# Three Helices on a Strand Face: Designing a Minibinder for a SIMPL Domain

The target is a SIMPL domain-containing protein from the fungus Akanthomyces. The binder, a 76-residue bundle of three helices, covers a broad patch made of neighboring strands, a loop and a short stretch of helix. Both the structures and the effects described here come from a computer model, and no experiment has confirmed any of them.

Target sequence: MAIKIIVSGNGEIKRRPELGIINLRVHASGRDQARVSSDVRETVKMVQDQLRPLATASNNHDSSTPAVKEWSSGLLSTYSYEEQADSNRHGDGAESARVRTHQATVDISATFADFTCLTDFSTAMSSVAHAEVQNVDWVLTPETKLRLNSEVIGLACSSAQAKANAYAAALGRTSITPVEIDEVNDSIDAFGGTPRFYAMEASGANADDRERLLCVPQDVSLSVTCKATFQIE

Starting binder sequence: SKRKPDLFFAVVDWALAFVKNGKAPGMSDEEAYDETVRLFREKFGEELDDDDIRFIEDMRDHLVDEFRRQRRFRGL

Co-folded model of the target and the binder:
């Protein structure tokens, strides 16, 4: 009966980001739905007017590549709900004193190839009422991701092979044959970030620091873990 | 006061992070949302008062709708 060797192989590559995707939210809430919707639409127009030249104008340093590769706006989303009127609350049981609050939201996404322009845009958005940068996604181009993914898979397989050879050598053998390779997805922690809600309530100074940190480019990490089975002859 | 809108989007943003990090394989939008809210309340429950919890429960359909729309907008 042949001996099987089951090992994990790990590969990881880190690279500087090539693009930064700003996710921006334009949001307003209030008692008058028409005003709430109008405020959001006016703010969206202001934001789009700032993005449009960046997507069509050449970067001064590279006339063939605009600073904003692409951008888009979502549809207007509206919700309403009833809440207690905190400023009008009766201390003697004001459940019947609920008011209807309307909110309106448009999401805007912009992909920046120029990170200085990204920072300048984010700073400009801090002075636009109803607009807030939610996050920045630091990414690689699809071409680079495909190339690096092949490299990281190779690293994971080489890691598994090296482990299997070490086990075989310890058993006085020199030949192994790959039998099975399973790719194990080591998904990034789903809950790594602090929600905006808590960052906003923690401190105004902390909120400003958060916005500055959002614009600092972050390395893109690609990793693969495989589970490999080898057979000793 | 911006507490309720901020809470609304904190929940939505948490659910989007859950999906972005690959934690919802094979789940429907509603299943992913419900699991995410369970984990959100587990992690931040000490900071949520009873009014916050009622808001999340009362607004479930709107929160799910917004999560679904954002998910599609971002391609998640």
């Amino acid at each position: 009966m042949a001996i099987k060797i089951i090992v994990s192989g790990n590969g990881e590559i880190k690279r500087r980001p090539e693009l930064g995707i700003i996710n921006l939210r334009v949001h307003a809430s209030g008692r008058d739905q028409a005003r709430v919707s109008s405020d959001v639409r006016e703010t969206v127009k202001m934001v789009q007017d700032q993005l449009r030249p960046l997507a069509t104008a050449s970067n001064n340093h590279d006339s063939s590549t605009p600073a904003v590769k692409e951008w888009s706006s979502g549809l207007l989303s509206t919700y309403s709900y009833e809440e207690q009127a905190d400023s009008n609350r009766h201390g003697d049981g004001a459940e019947s004193a609920r008011v209807r609050t309307h909110q309106a939201t448009v999401d805007i996404s912009a992909t920046f190839a120029d990170f200085t322009c990204l920072t300048d845009f984010s700073t400009a958005m801090s002075s636009v009422a109803h607009a807030e940068v939610q996050n920045v996604d630091w990414v690689l181009t699809p071409e680079t991701k495909l190339r690096l993914n092949s490299e990281v898979i190779g690293l994971a397989c080489s890691s598994a092979q090296a482990k299997a050879n070490a086990y075989a050598a310890a058993l006085g053998r020199t030949s192994i044959t790959p039998v099975e390779i399973d790719e194990v997805n080591d998904s990034i922690d789903a809950f790594g970030g602090t929600p905006r809600f808590y960052a906003m309530e923690a401190s105004g100074a902390n909120a400003d620091d958060r916005e500055r940190l959002l614009c600092v480019p972050q390395d893109v990490s690609l990793s693969v873990t495989c589970k490999a089975t080898f057979q000793i002859e | 006061s911006k507490r309720k809108p901020d809470l609304f989007f904190a929940v939505v943003d948490w659910a989007l992070a859950f999906v972005k990090n690959g934690k919802a394989p094979g789940m429907s939008d509603e299943e992913a949302y419900d699991e995410t809210v369970r984990l959100f309340r587990e992690k931040f429950g000490e900071e949520l008062d009873d009014d916050d919890i009622r808001f999340i429960e009362d607004m479930r359909d709107h929160l799910v709708d917004e999560f679904r729309r954002q998910r599609r907008f971002r391609g998640l």

The strand part of the target's patch is mostly polar: Asn23, Arg25, His27, Ser77, Tyr79, Tyr81 and Asp107 all face the binder. To one side, the loop from Ile188 to Pro195 and the helical residues Phe197 and Tyr198 offer a greasier surface. In the starting model, the binder's helix 1 spans both regions, helix 2 leans on Pro195 and Tyr198, and helix 3 follows the strands. Each candidate below changes the parent, meaning the best design so far.

## Helix 3 along the strands

Problem: Can the end of helix 3 trade charge and grease for a different mix? The candidate is E66V + F73H + R74Y. In the parent, binder Glu66 hydrogen-bonds to target Ser77 and Tyr79 but sits near the like-charged Asp107. Phe73 packs against Ser73, Gly74, Asp107, Ile108 and Ser109, while Arg74 packs on Asn23 with Arg25, another positive charge, close by.

Solution: The predicted effect is strongly negative, and the parent stays. The model no longer places the binder with confidence, so new contacts can't be read. Valine's side chain cannot hydrogen-bond as Glu66's does, which may contribute, but the three mutations can't be separated here.

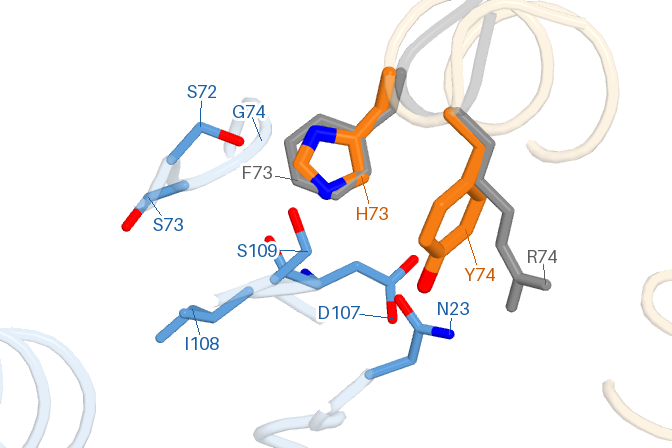
Close-up of F73H and R74Y near target residues Asn23, Ser73, Asp107 and Ile108, with old side chains gray, new ones orange and the target blue. Throughout, dashed lines are the polar contacts of just the one model drawn; the text follows the consensus of the predictions, so the two can differ.

Problem: Does the interface tolerate smaller or more polar side chains on helices 2 and 3 together? F44S + E47D + F73R changes Phe44, which packs on target Pro195, Glu47, which packs on Tyr198, and Phe73, with its contacts from Ser73 to Ser109.

Solution: This predicted effect is negative too, and the parent is kept. Again the placement is uncertain. Two of the mutations remove an aromatic ring, a plausible loss of apolar contact, though the blame can't be divided.

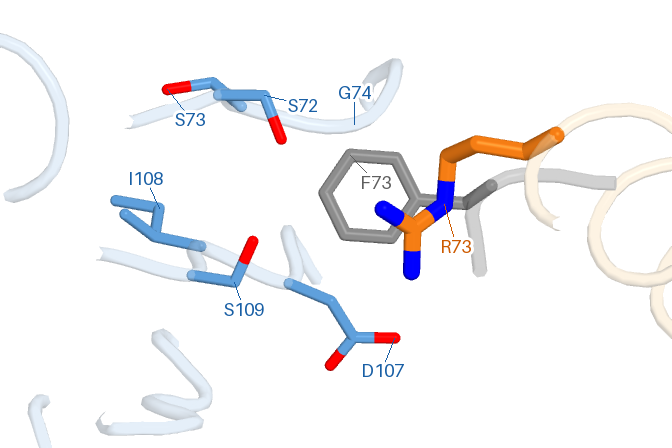
Close-up of F73R beside target residues Ser73, Gly74, Asp107 and Ile108.

Problem: What does position 73 do when it changes alone? F73H swaps the phenylalanine that packs on Ser73, Gly74, Asp107, Ile108 and Ser109 for a smaller, more polar aromatic residue.

Solution: On its own, the mutation has a negative predicted effect, so the parent is unchanged. No reliable new contacts can be described. The likely reason is that histidine, being more polar, replaces phenylalanine's apolar packing poorly.

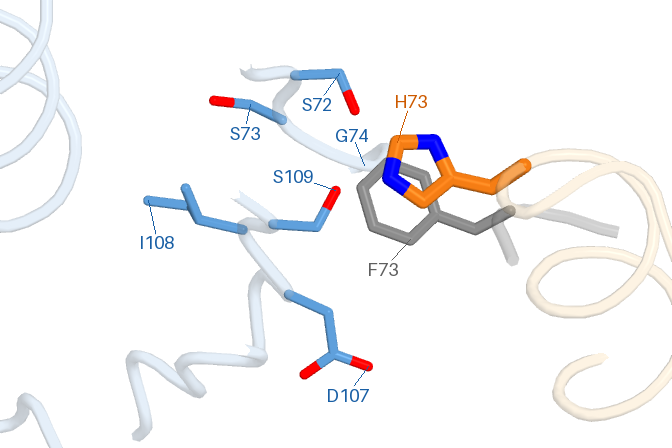
Close-up of F73H beside target residues Ser73, Gly74, Asp107 and Ile108.

## The ends and outer faces of helices 1 and 2

Problem: Can the binder's first residues turn more polar while helix 2 gets a smaller apolar side chain? In S1N + P5N + F44V, Ser1 only grazes target Asp86, Pro5 packs on His27, and Phe44 packs on Pro195.

Solution: The predicted effect is strongly negative; the parent carries on. The modelled placement is too unsure to show what the new residues touch. Valine is smaller than phenylalanine and may cover Pro195 less well, but the two asparagines could matter as much.

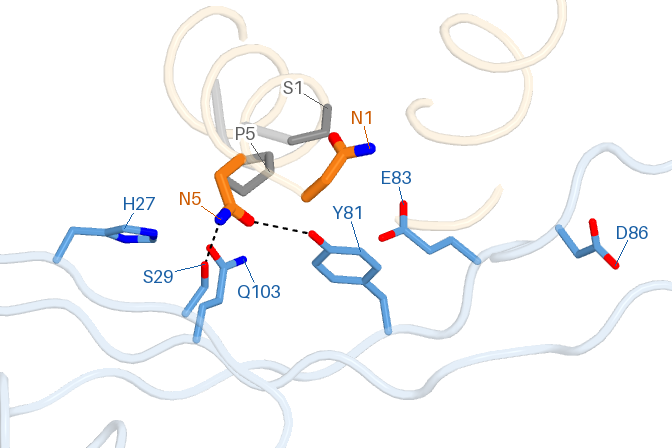
Close-up of S1N and P5N near target residues His27, Tyr81, Asp86 and Gln103.

Problem: Does the positive charge at position 43 matter? K43Q replaces a helix 2 lysine that has no lasting contact with the target.

Solution: The predicted effect is neutral, and the parent remains. Gln43 makes no lasting contact either, so the interface probably has little to gain or lose here.

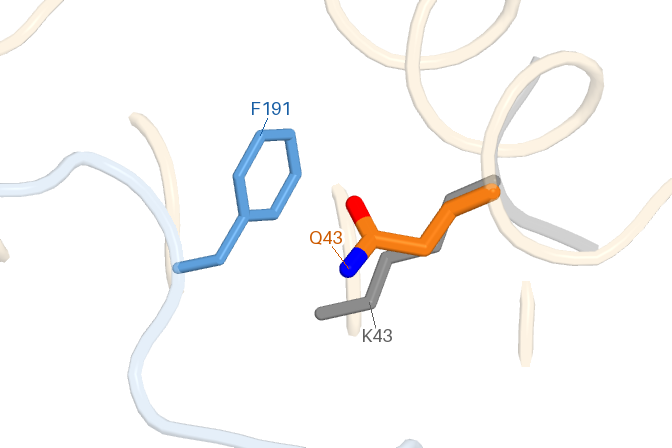
Close-up of K43Q, with target residue Phe191 nearby.

Problem: How much reshaping can helices 1 and 2 absorb at once? A10P + K20R + F44L affects Ala10, which packs on target Phe197, Lys20, which forms a salt bridge with Asp137, and Phe44 on Pro195.

Solution: The predicted effect is strongly negative, and the parent holds its place. Confidence in the binder's position is lost, along with any clear view of the new contacts. Proline fits poorly inside a helix, so A10P may contribute, but nothing here isolates it.

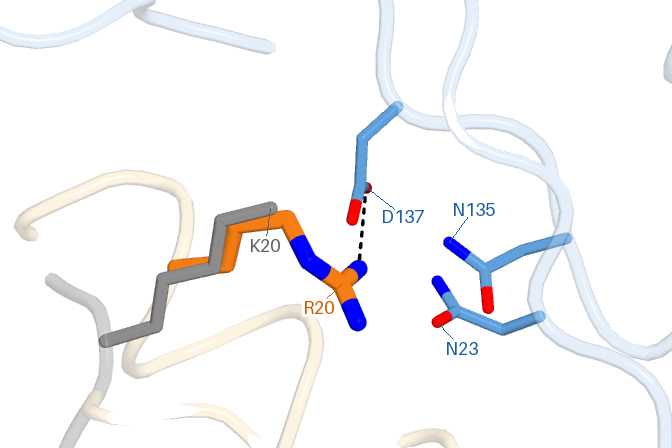
Close-up of K20R near target residues Asn23, Asn135 and Asp137.

## Helix 1 beside the loop and target helix

Problem: Would an apolar residue suit the end of helix 1, near the target loop? K23L changes a lysine that lies at the fringe of Ser187, Ile188, Asp189 and Ala190.

Solution: The predicted effect is neutral, so the parent is retained. Leu23 gains no lasting contact. The binder shifts slightly, and Gln70 hydrogen-bonds to target Arg25 instead of Asp107 while packing on Asp107. Losing so marginal a contact probably costs little.

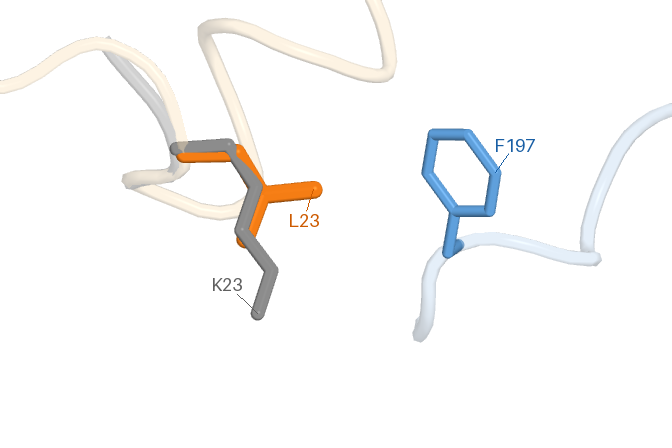
Close-up of K23L with target residue Phe197, the old binder laid onto the new pose.

Problem: Can a more flexible side chain at position 7 reach the target better? L7M replaces a leucine with no lasting target contact in the parent's model.

Solution: The predicted effect is negative, and the parent stands. Met7 just grazes target Tyr198. Elsewhere, Gln70 now packs on Asp107, while Arg74 no longer packs on Asn23. These small changes don't explain the result.

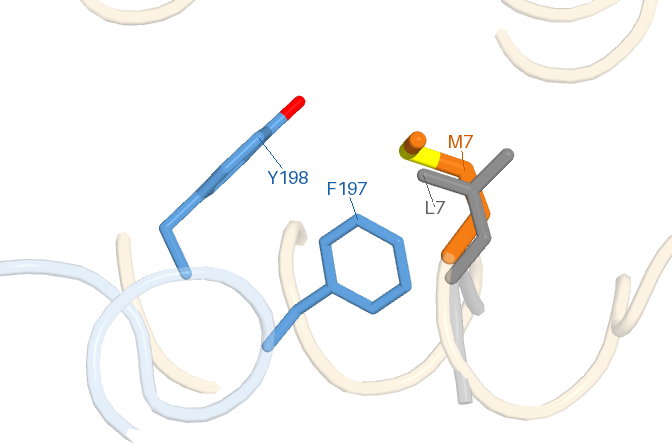
Close-up of L7M near target residues Phe197 and Tyr198.

## The tail of helix 3 at Asn23

Problem: What if position 74 swaps its charge for an aromatic ring, with nothing else altered? R74Y replaces an arginine that packs on target Asn23 and lies near the like-charged Arg25.

Solution: The predicted effect is positive, and R74Y joins the parent. Tyr74 still packs on Asn23. Nearby, Gln70 exchanges its hydrogen bond with Asp107 for one with Arg25 and packs on Asp107. Removing a positive charge from beside Arg25 is the likely benefit.

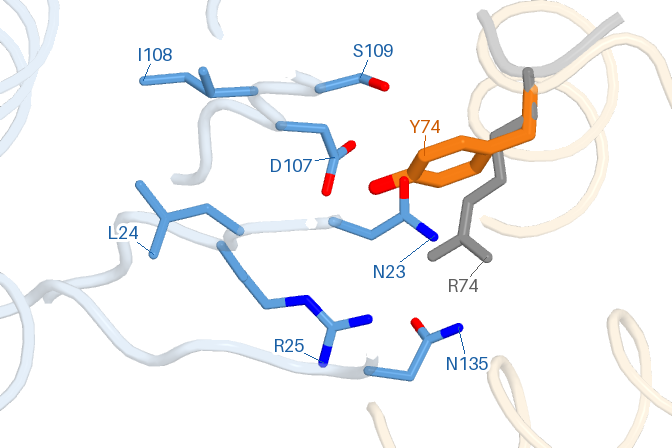
Close-up of R74Y near target residues Asn23, Arg25 and Asp107.

## Helix 1 over the charged and polar strands

Problem: Must position 20 be positive? K20D reverses the charge of the lysine that forms a salt bridge with target Asp137.

Solution: The predicted effect is negative; the parent, with Tyr74, is kept. Asp20 has no lasting target contact, and the binder settles in a different pose. A negative residue can't form a salt bridge with Asp137, and would probably be repelled by it.

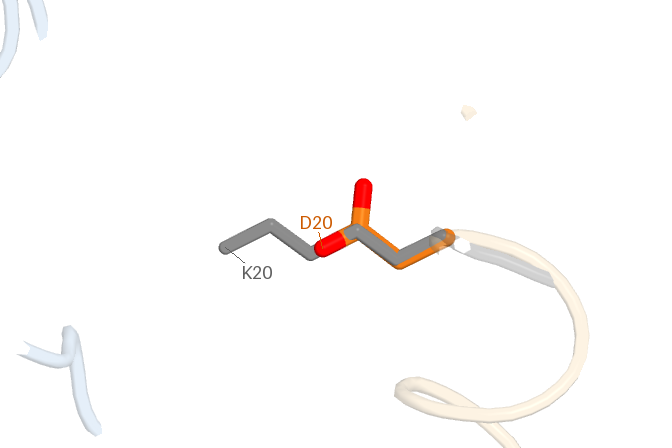
Close-up of K20D, the old binder laid onto the new pose, with no target residue close enough to be drawn.

Problem: Can helix 1 take on more polar character along its length? P5E + F8Y + N21R changes Pro5, which packs on target His27, Phe8, which packs on Tyr79, and Asn21, which has no lasting contact in the current parent.

Solution: The predicted effect is positive, and all three mutations enter the parent. Glu5 hydrogen-bonds to His27 and packs on it and Gln103. Tyr8 keeps its packing on Tyr79, and Arg21 finds no steady partner. The backbone of Ser1 gains hydrogen bonds to Tyr81 and Glu83, while Gln70 loses its bond to Arg25. Glu5's new polar contacts plausibly help, but the gain belongs to the trio.

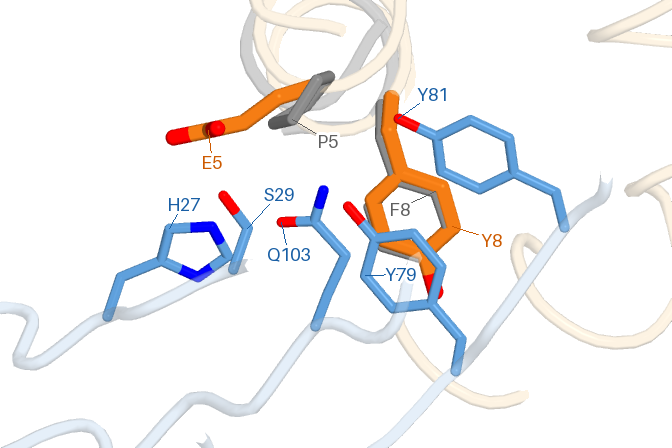
Close-up of P5E and F8Y near target residues His27, Tyr79, Tyr81 and Gln103.

Problem: Can position 12 be put to work? V12R places a long, positive side chain where valine has no lasting target contact, in a region holding both Arg25 and Asp107.

Solution: The predicted effect is positive, and V12R is carried forward. Arg12 forms a salt bridge with target Asp107, although it also sits near the like-charged Arg25. Tyr74 loses its packing on Asn23. The new salt bridge probably outweighs these costs.

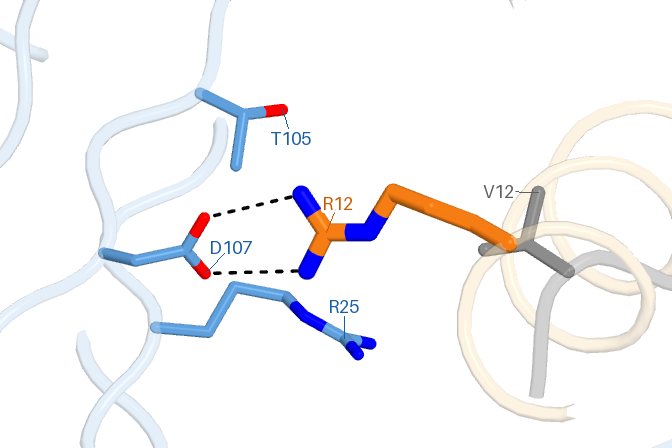
Close-up of V12R near target residues Arg25, Thr105 and Asp107.

## Returning to helix 3, then its neighbors

Problem: Does position 73 behave differently in the updated parent? F73H is tried again, now where Phe73 packs on target Ser72, Ser73, Gly74, Asp107, Ile108 and Ser109.

Solution: The predicted effect is strongly negative, and the parent is unchanged. His73 packs only on Leu75. Glu5 gains a hydrogen bond to Gln103, Leu48 packs on Phe197, and Glu66 is no longer near Asp107. Those changes don't make up for the lost packing, which phenylalanine's larger apolar surface likely supplies.

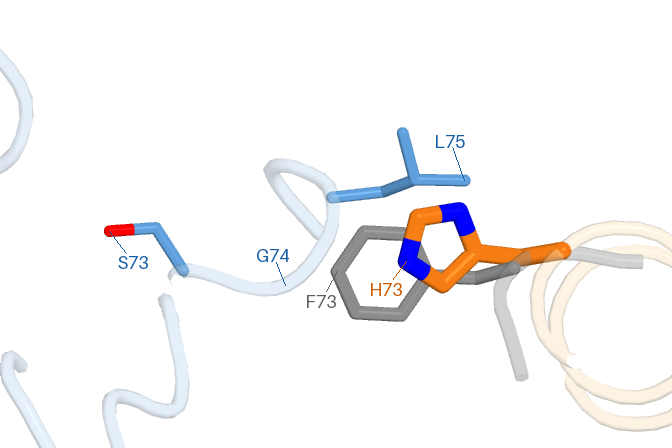
Close-up of F73H near target residues Ser73, Gly74 and Leu75, the old binder laid onto the new pose.

Problem: Is there use for a greasy side chain at the start of helix 3? D51L replaces an aspartate without lasting target contact.

Solution: The predicted effect is neutral, so the parent remains as it is. Leu51 makes no lasting contact either, which fits a position outside the working interface.

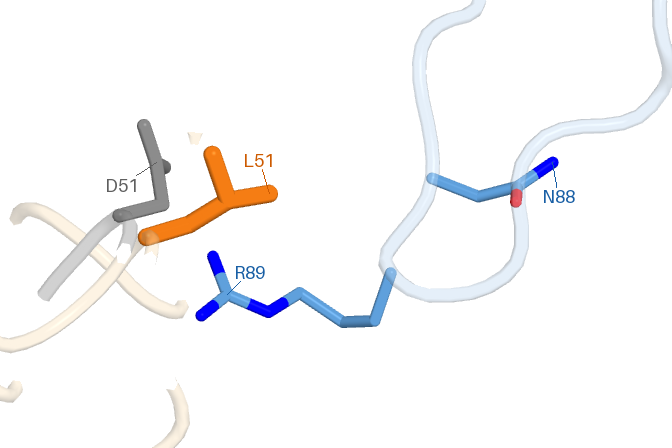
Close-up of D51L, with target residues Asn88 and Arg89 nearby.

Problem: How much does the side chain at position 47 contribute? E47G strips away a glutamate that packs on target Tyr198.

Solution: The predicted effect is neutral, and the parent keeps Glu47. Gly47 only skims Tyr198. The lost packing is apparently worth little by itself.

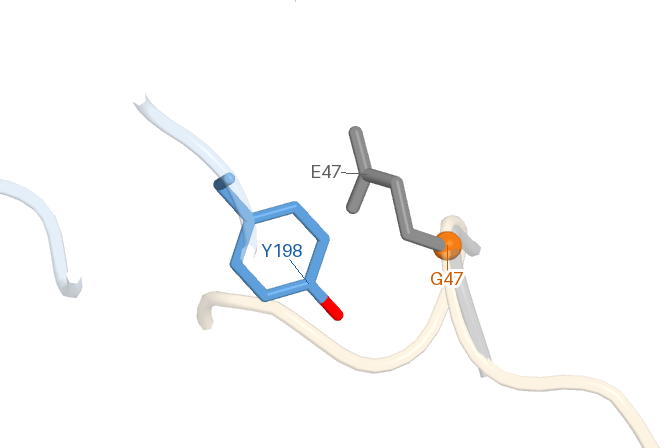
Close-up of E47G beside target residue Tyr198.

The best design overall is therefore the starting binder with P5E + F8Y + V12R + N21R + R74Y, predicted to be far better than the start.

Final binder sequence: SKRKEDLYFAVRDWALAFVKRGKAPGMSDEEAYDETVRLFREKFGEELDDDDIRFIEDMRDHLVDEFRRQRRFYGL

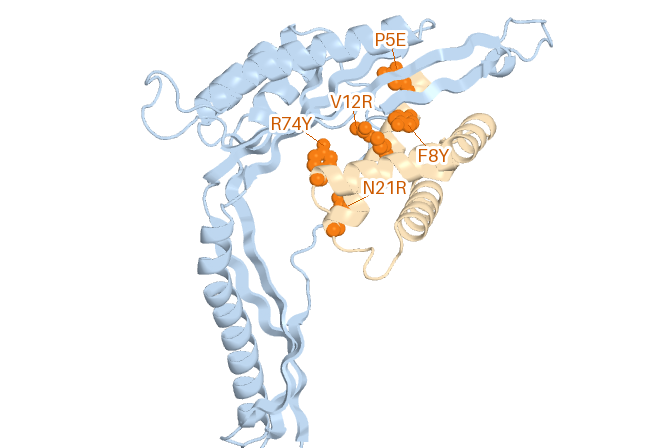
The whole final complex, with the target pale blue, the binder pale orange and the changed side chains shown as orange spheres.

## What this target wants from a binder

The predictions favor a large apolar ring at position 73, against target Ser72 to Gly74 and Asp107 to Ser109. Histidine alone fares badly there in two different parents; arginine was tried only in company. At position 74, tyrosine is favored over arginine, which would sit close to target Arg25.

On helix 1, the predictions favor a positive residue at position 12 to pair with Asp107, and argue against a negative one at position 20, near Asp137. Glutamate at position 5 suits His27 and Gln103 in the model, but its benefit can't be separated from F8Y and N21R. Leucine is preferred to methionine at position 7, for reasons the contacts leave unclear.

On helix 2, keeping Phe44 against Pro195 and Tyr198 is the cautious choice: serine, valine and leucine all appear in losing candidates, but never alone. Proline at position 10 carries the same doubt. Positions 23, 43, 47 and 51 look tolerant of the single changes tried. Phe9, Asp13 and Trp14 also touch the target in the final model, but their importance remains untested.